# A minibinder at the surface of a bacterial Aha1-like domain

The target is a bacterial Activator of Hsp90 ATPase homologue 1/2-like C-terminal domain-containing protein, possibly one domain of it: MSKSLIVNNNIRIDAPVARVWEVLTKPEYIRQWDSLPEDFGDYEIHPATVIEWPGYSKMQVVEFELNKTLKYSLFVPAWKDEEITNVGYTYNLSVDENGYTWLGIEIGDFAILTEGDKYYEESITFGETASQKIKQLSEAGYRNT

The starting design is a 63-residue minibinder: MEVLEKIKELLKKYPYSTPTIPLIAMEDIVKENPSDEEIEEALRILDRLEKSYDKQEEEQRRQ

The target site combines aromatic and aliphatic residues, including Trp53, Tyr56, Leu74 and Tyr119, with charged ones such as Asp34, Glu38, Glu115, Lys118 and Glu122. The binder meets it with helix 2, the preceding loop and helix 3. All structures and outcomes here are computed predictions, and none comes from an experiment. Each mutant is built on the working design, the best binder so far.

## Helix 2 and its surroundings

The modelled complex suggests that Ile24Val leaves binding about where it starts. In helix 2, valine lies against the same target residues as isoleucine, Lys118, Tyr119 and Glu122, so the extra carbon seems dispensable. The working design keeps Ile24.

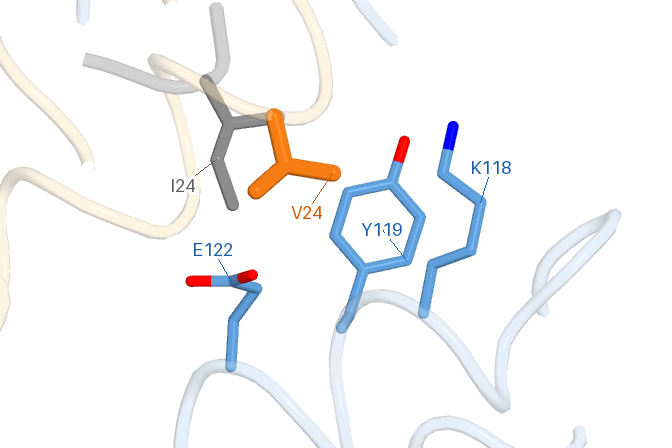
Ile24Val, with the old side chain in gray, the new in orange, and target Lys118, Tyr119 and Glu122 in blue. Here and below, any dashes link polar atoms that lie close in one sampled model; the text follows the consensus of the predictions, so the two can differ.

Together, Pro15Ser, Ile21Leu, Pro22Asn and Ile24Asp are predicted to be unfavorable, and they are dropped. The three original helix 2 residues cover target Leu74, Tyr56, Tyr119 and their neighbours, whereas the mutant cannot be placed reliably. Polar groups at packing positions are a plausible cause, though no single mutation can be blamed.

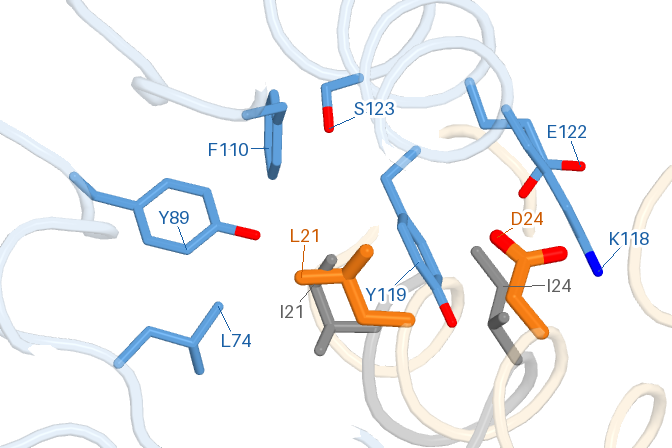
Ile21Leu and Ile24Asp beside target Leu74, Lys118, Tyr119 and Glu122.

The mutant with Pro15Asn, Pro19Tyr, Pro22Val and Gln56Tyr has similar predicted affinity and is not kept. Binder Asn15 takes over target Thr125 from binder Tyr16, and Tyr19 retains the proline's partners. Val22 trades target Ser57 for Trp53, while the new tyrosine in helix 3 adds target Gln32. Gains and losses could be cancelling.

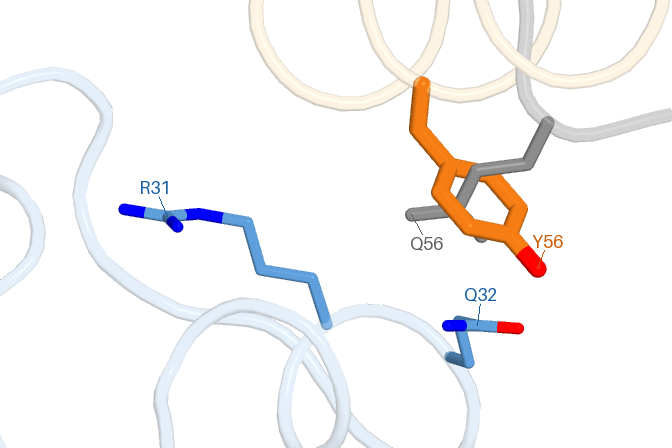
Gln56Tyr beside target Arg31 and Gln32.

Modelling suggests that Glu38Pro, in binder helix 3, does not appreciably change binding. Neither side chain holds a target contact, and although binder Gln60 now reaches target Gln32, the working design stays as it is.

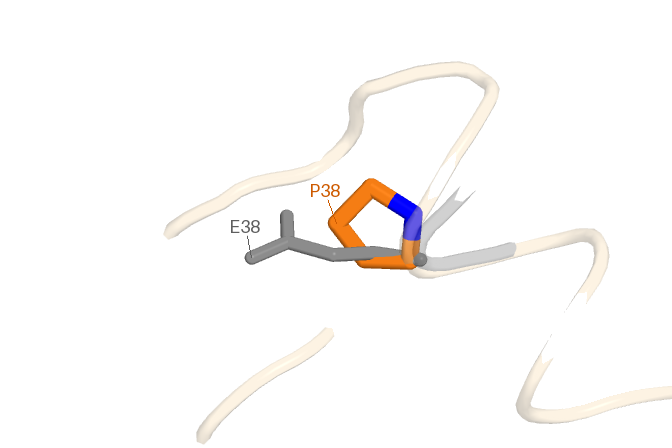
Glu38Pro, with the old binder laid onto the new pose and no target residue near enough to draw.

## The loop and the two contact helices

Tyr16Gly is predicted to be favorable and enters the working design. The loop tyrosine rests on target Thr125 and Thr129, while glycine only grazes that helix. Elsewhere, binder Thr20 and Gln56 gain hydrogen bonds to target Glu122 and Ser35 respectively, and binder Gln60 meets target Gln32. Removing the ring, or freeing the backbone, may let the binder settle more closely.

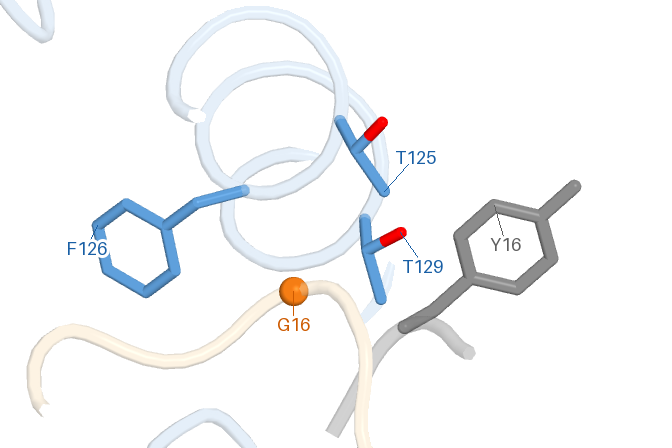
Tyr16Gly beside target Thr125, Phe126 and Thr129.

Combining Ser17Val, Pro22Asn, Ile29Met and Gln56Trp gives far lower predicted affinity, and the set is discarded. No dependable pose emerges. Tryptophan probably cannot reproduce the hydrogen bonds from binder Gln56 to target Ser35 and the Leu36 backbone, and asparagine again makes position 22 polar, but these effects cannot be separated.

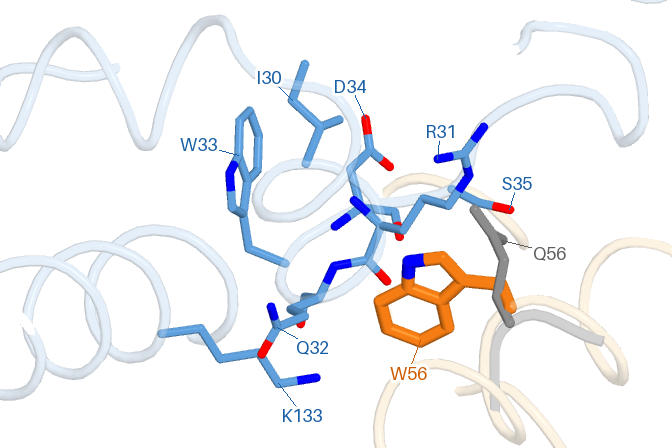
Gln56Trp, laid onto the earlier design's pose, near target Arg31, Gln32, Asp34 and Ser35.

In the modelled complex, Ser52Ala makes little difference to binding, so serine stays. This helix 3 position gives up a hydrogen bond to the target Glu38 backbone and leans on target Trp53 instead, apparently an even exchange.

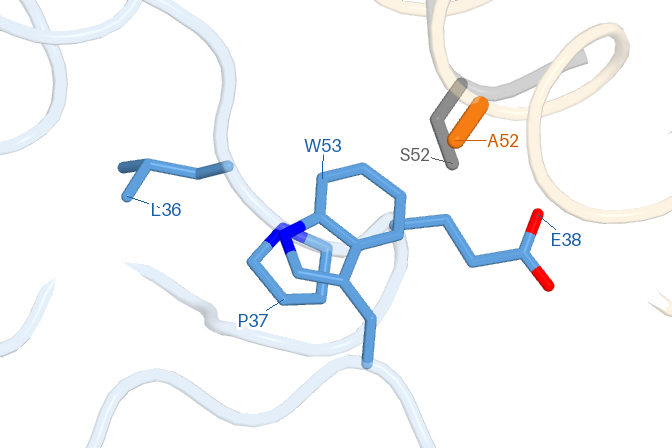
Ser52Ala beside target Leu36, Pro37, Glu38 and Trp53.

Asp28Tyr has essentially no predicted effect and is left out. The helix 2 aspartate pairs with target Lys118 but sits near the like charge of Glu115. Tyrosine hydrogen-bonds to that glutamate and touches target Tyr119, while binder Glu27 takes up the salt bridge. Lost hydrogen bonds from binder Thr20 and Ser52 may offset this.

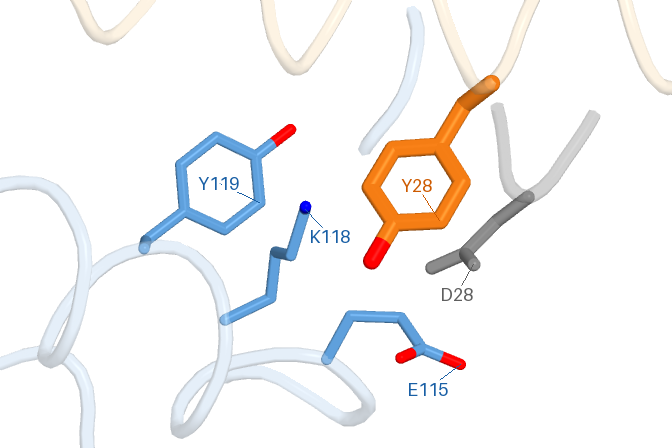
Asp28Tyr beside target Glu115, Lys118 and Tyr119.

The mutant carrying Ile21Leu, Arg48Leu, Leu49Ala and Gln56Glu has lower predicted affinity and is set aside. Leu21 still reaches target Leu74 and Tyr119, but Ala49 nearly loses target Tyr56, and Glu56 lacks the glutamine's hydrogen bonds. The binder Leu23 backbone also lets go of target Tyr56. The cost may be spread over several positions.

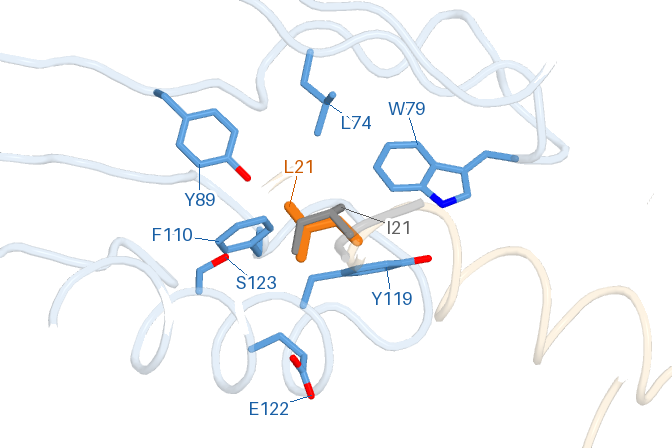
Ile21Leu among target Leu74, Trp79, Phe110 and Tyr119.

The model suggests that Glu59Ala neither tightens nor loosens binding, and it is not adopted. Near the end of helix 3, glutamate only brushes target Arg31 and alanine has no lasting partner, so there seems little to lose.

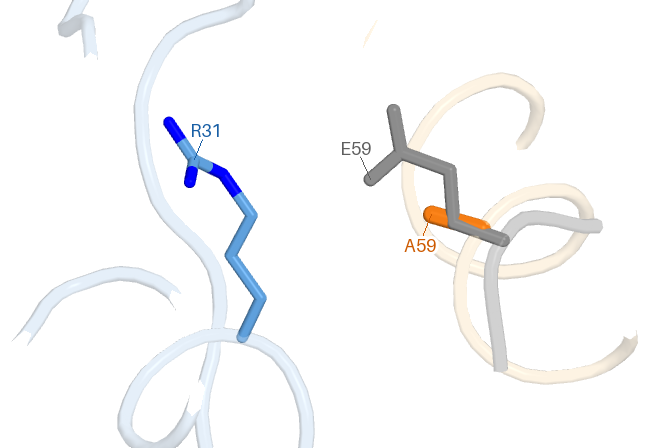
Glu59Ala near target Arg31.

## Around target Trp53 and Tyr56

Pro22Asp is predicted to be unfavorable, so proline remains. Proline nestles against target Tyr56, Ser57 and Val76, whereas the aspartate mutant has no trustworthy placement. The likely difficulty is stripping water from a carboxylate against a largely nonpolar surface.

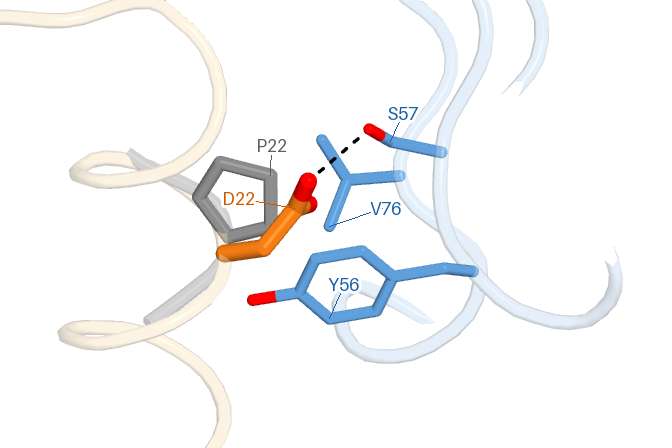
Pro22Asp beside target Tyr56, Ser57 and Val76.

Next door, Leu23Asp gives far lower predicted affinity and is rejected. Leu23 hydrogen-bonds to target Tyr56 through its backbone, which aspartate could also do, so that contact does not explain why a reliable pose disappears. The new charge might disturb the binder's own packing.

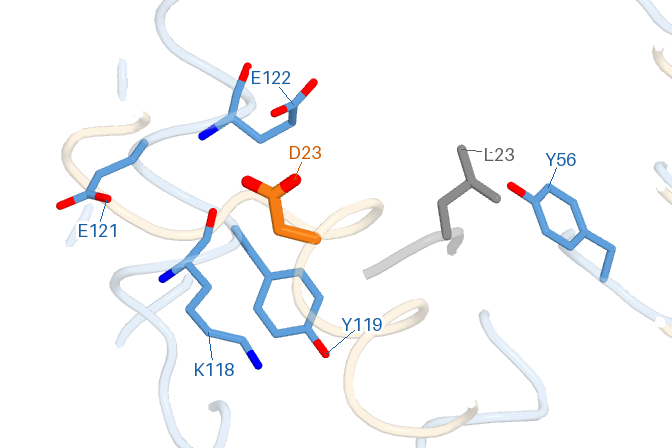
Leu23Asp, laid onto the earlier design's pose, with target Tyr56, Lys118, Glu121 and Glu122.

Modelled binding is about unchanged by Arg48Gln, and arginine is retained. In this pose the helix 3 arginine merely skims target Pro54, and glutamine is just as lightly engaged with Pro54 and Trp53.

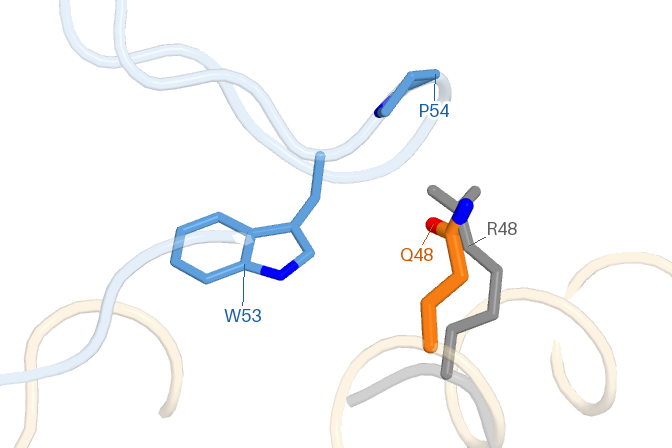
Arg48Gln near target Trp53 and Pro54.

Ile21Trp, Pro22Lys, Leu49Met and Ser52Leu together are predicted to be strongly unfavorable, and none is kept. The model finds no convincing arrangement. Tryptophan may overfill the space Ile21 occupies among target Leu74, Trp79 and Tyr119, and lysine brings charge to position 22, though neither is tested alone.

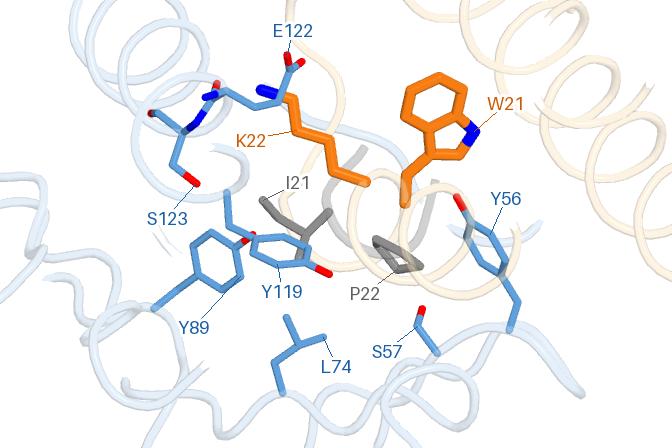
Ile21Trp and Pro22Lys, laid onto the earlier design's pose, with target Tyr56, Ser57, Leu74 and Tyr119.

## The acidic loop and the aromatic surface

Lys55Ile gives similar predicted affinity and is not taken up here. Both side chains reach from helix 3 to lie against target Glu38. Binder Arg48 gains a salt bridge to target Asp39, without evident net benefit.

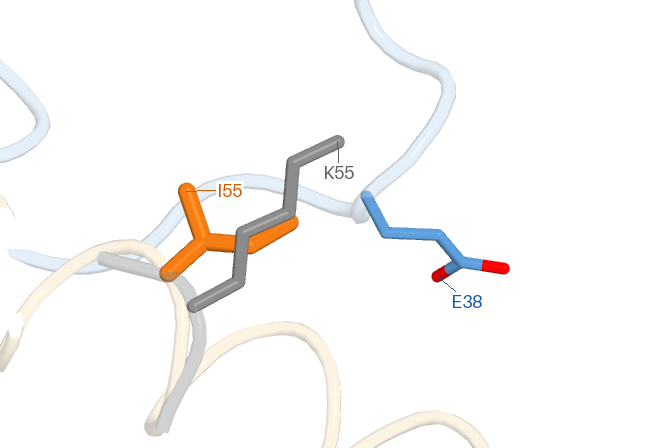
Lys55Ile beside target Glu38.

The modelled complex suggests that Ser17Asn, Asp28Glu, Ile45Met and Lys55Ile jointly tighten binding, and all four enter the working design. The pose shifts. Asn17 hydrogen-bonds to the backbone of target Arg31 and Asp34, where serine made only glancing contacts. Glu28 exchanges the salt bridge with target Lys118 for a hydrogen bond to Tyr119, and Met45 spans target Trp53 as well as Tyr56. Ile55 has no stable partner, and binder Thr18 loses target Asp34. Since Lys55Ile alone was neutral, the gain probably involves the other three, in unknown shares.

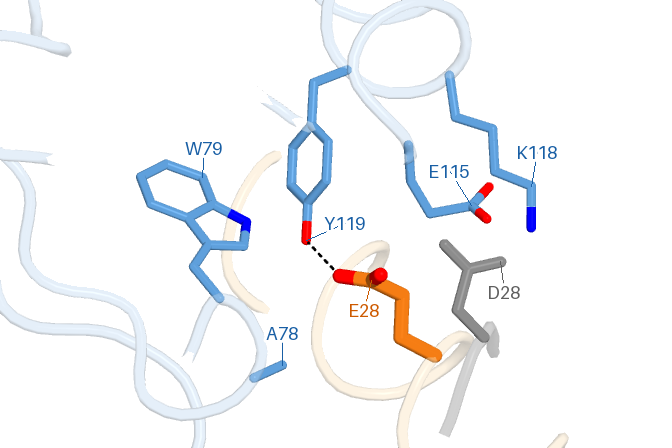
Asp28Glu among target Ala78, Glu115, Lys118 and Tyr119.

Pro22Val alone is predicted to be strongly favorable and is carried forward. Proline now touches target Trp53 and Ser57, whereas valine sits against both rings, Trp53 and Tyr56. Binder Thr18 recovers its hydrogen bonds to target Asp34, while Asn17 gives up those it had just gained. A branched nonpolar side chain plausibly fits these aromatics better. The same mutation appeared earlier in a neutral combination, so either its companions masked the benefit or the benefit depends on the intervening changes.

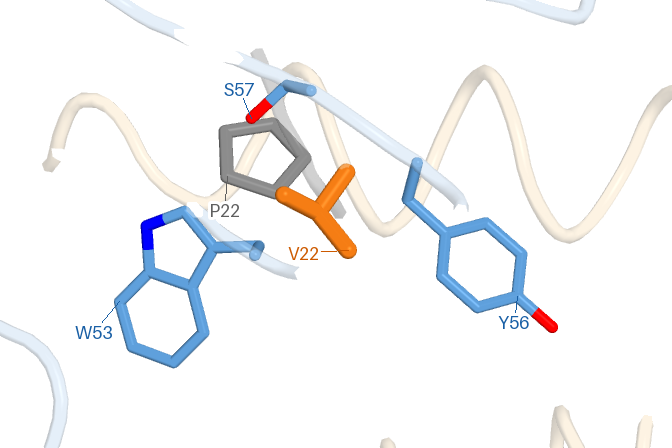
Pro22Val beside target Trp53, Tyr56 and Ser57.

With Ala25Thr, predicted affinity is similar, and alanine stays. In place of alanine's faint contacts from helix 2, threonine meets target Val76 and hydrogen-bonds to Tyr119. Binder Glu28 stops packing against that tyrosine, so one contact may simply replace another.

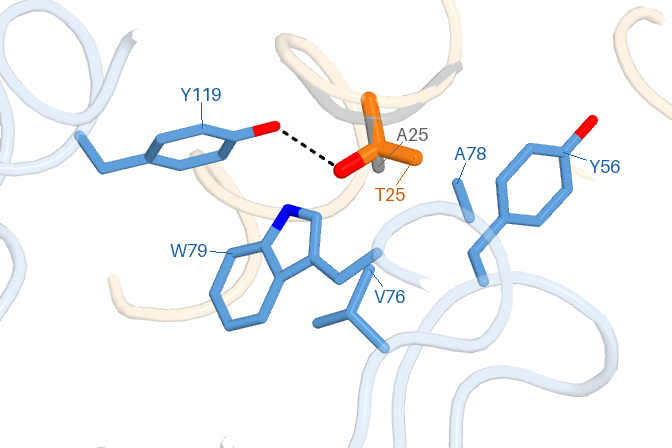
Ala25Thr among target Tyr56, Val76, Ala78 and Tyr119.

Modelling suggests that Ile29Leu, Glu32Asp, Arg48Val and Ser52Tyr together loosen binding greatly, so the working design stands. The binder shifts, and Leu29 leaves target Tyr56 and Ala78 for Lys80. Val48 cannot form arginine's salt bridges with target Glu38 and Asp39, and Tyr52 keeps target Trp53 but lacks serine's hydrogen bonds to the target backbone. Binder Thr18 loses target Asp34, while position 32 stays out of contact. Release of the acidic loop is a reasonable explanation, though no mutation is isolated.

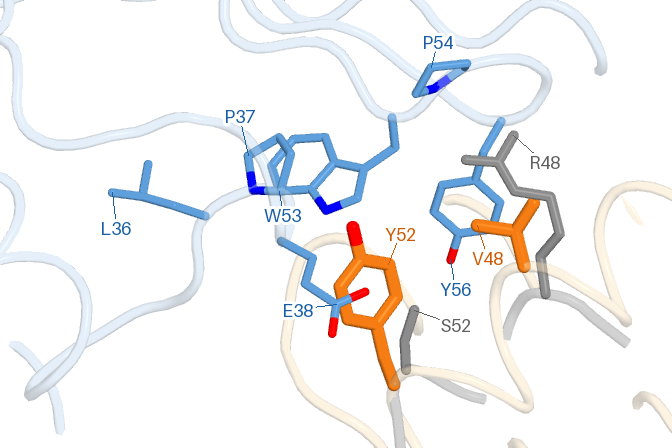
Ser52Tyr and Arg48Val, with the old binder laid onto the new pose, near target Leu36, Glu38, Trp53 and Tyr56.

## The interface as a whole

The best design, predicted to bind far better than the start, carries Tyr16Gly, Ser17Asn, Pro22Val, Asp28Glu, Ile45Met and Lys55Ile: MEVLEKIKELLKKYPGNTPTIVLIAMEEIVKENPSDEEIEEALRMLDRLEKSYDIQEEEQRRQ

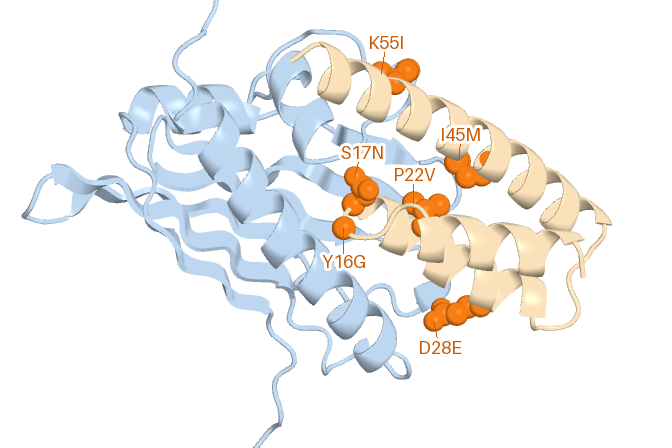
The final complex, with the target in pale blue, the binder in pale orange and side chains that differ from the start as orange spheres.

The predictions favor a nonpolar binder face over the target's aromatics. Binder Pro19, Val22, Met26, Ile29, Met45 and Leu49 cover target Trp53 and Tyr56 between them, while Ile21 and Ile24 meet target Tyr119. The clearest single preferences are valine at binder position 22 and glycine over tyrosine at 16. Position 24 accepts either isoleucine or valine.

Around that face, the favored design has polar partners for the target's loop from Asp34 to Asp39. Binder Thr18, Ser52 and Gln56 supply hydrogen bonds, and Arg48 supplies a positive charge, although positions 48 and 52 each tolerated a substitution in an earlier pose. Across the site, binder Glu28 hydrogen-bonds to target Tyr119. The single changes tried at binder positions 25, 38, 55 and 59 matter little.

The predictions disfavor aspartate at binder position 22 or 23. On weaker evidence from combined mutations, they also argue against other polar or charged residues at 22, tryptophan at 21 or 56, and removing several polar contacts with the acidic loop at once.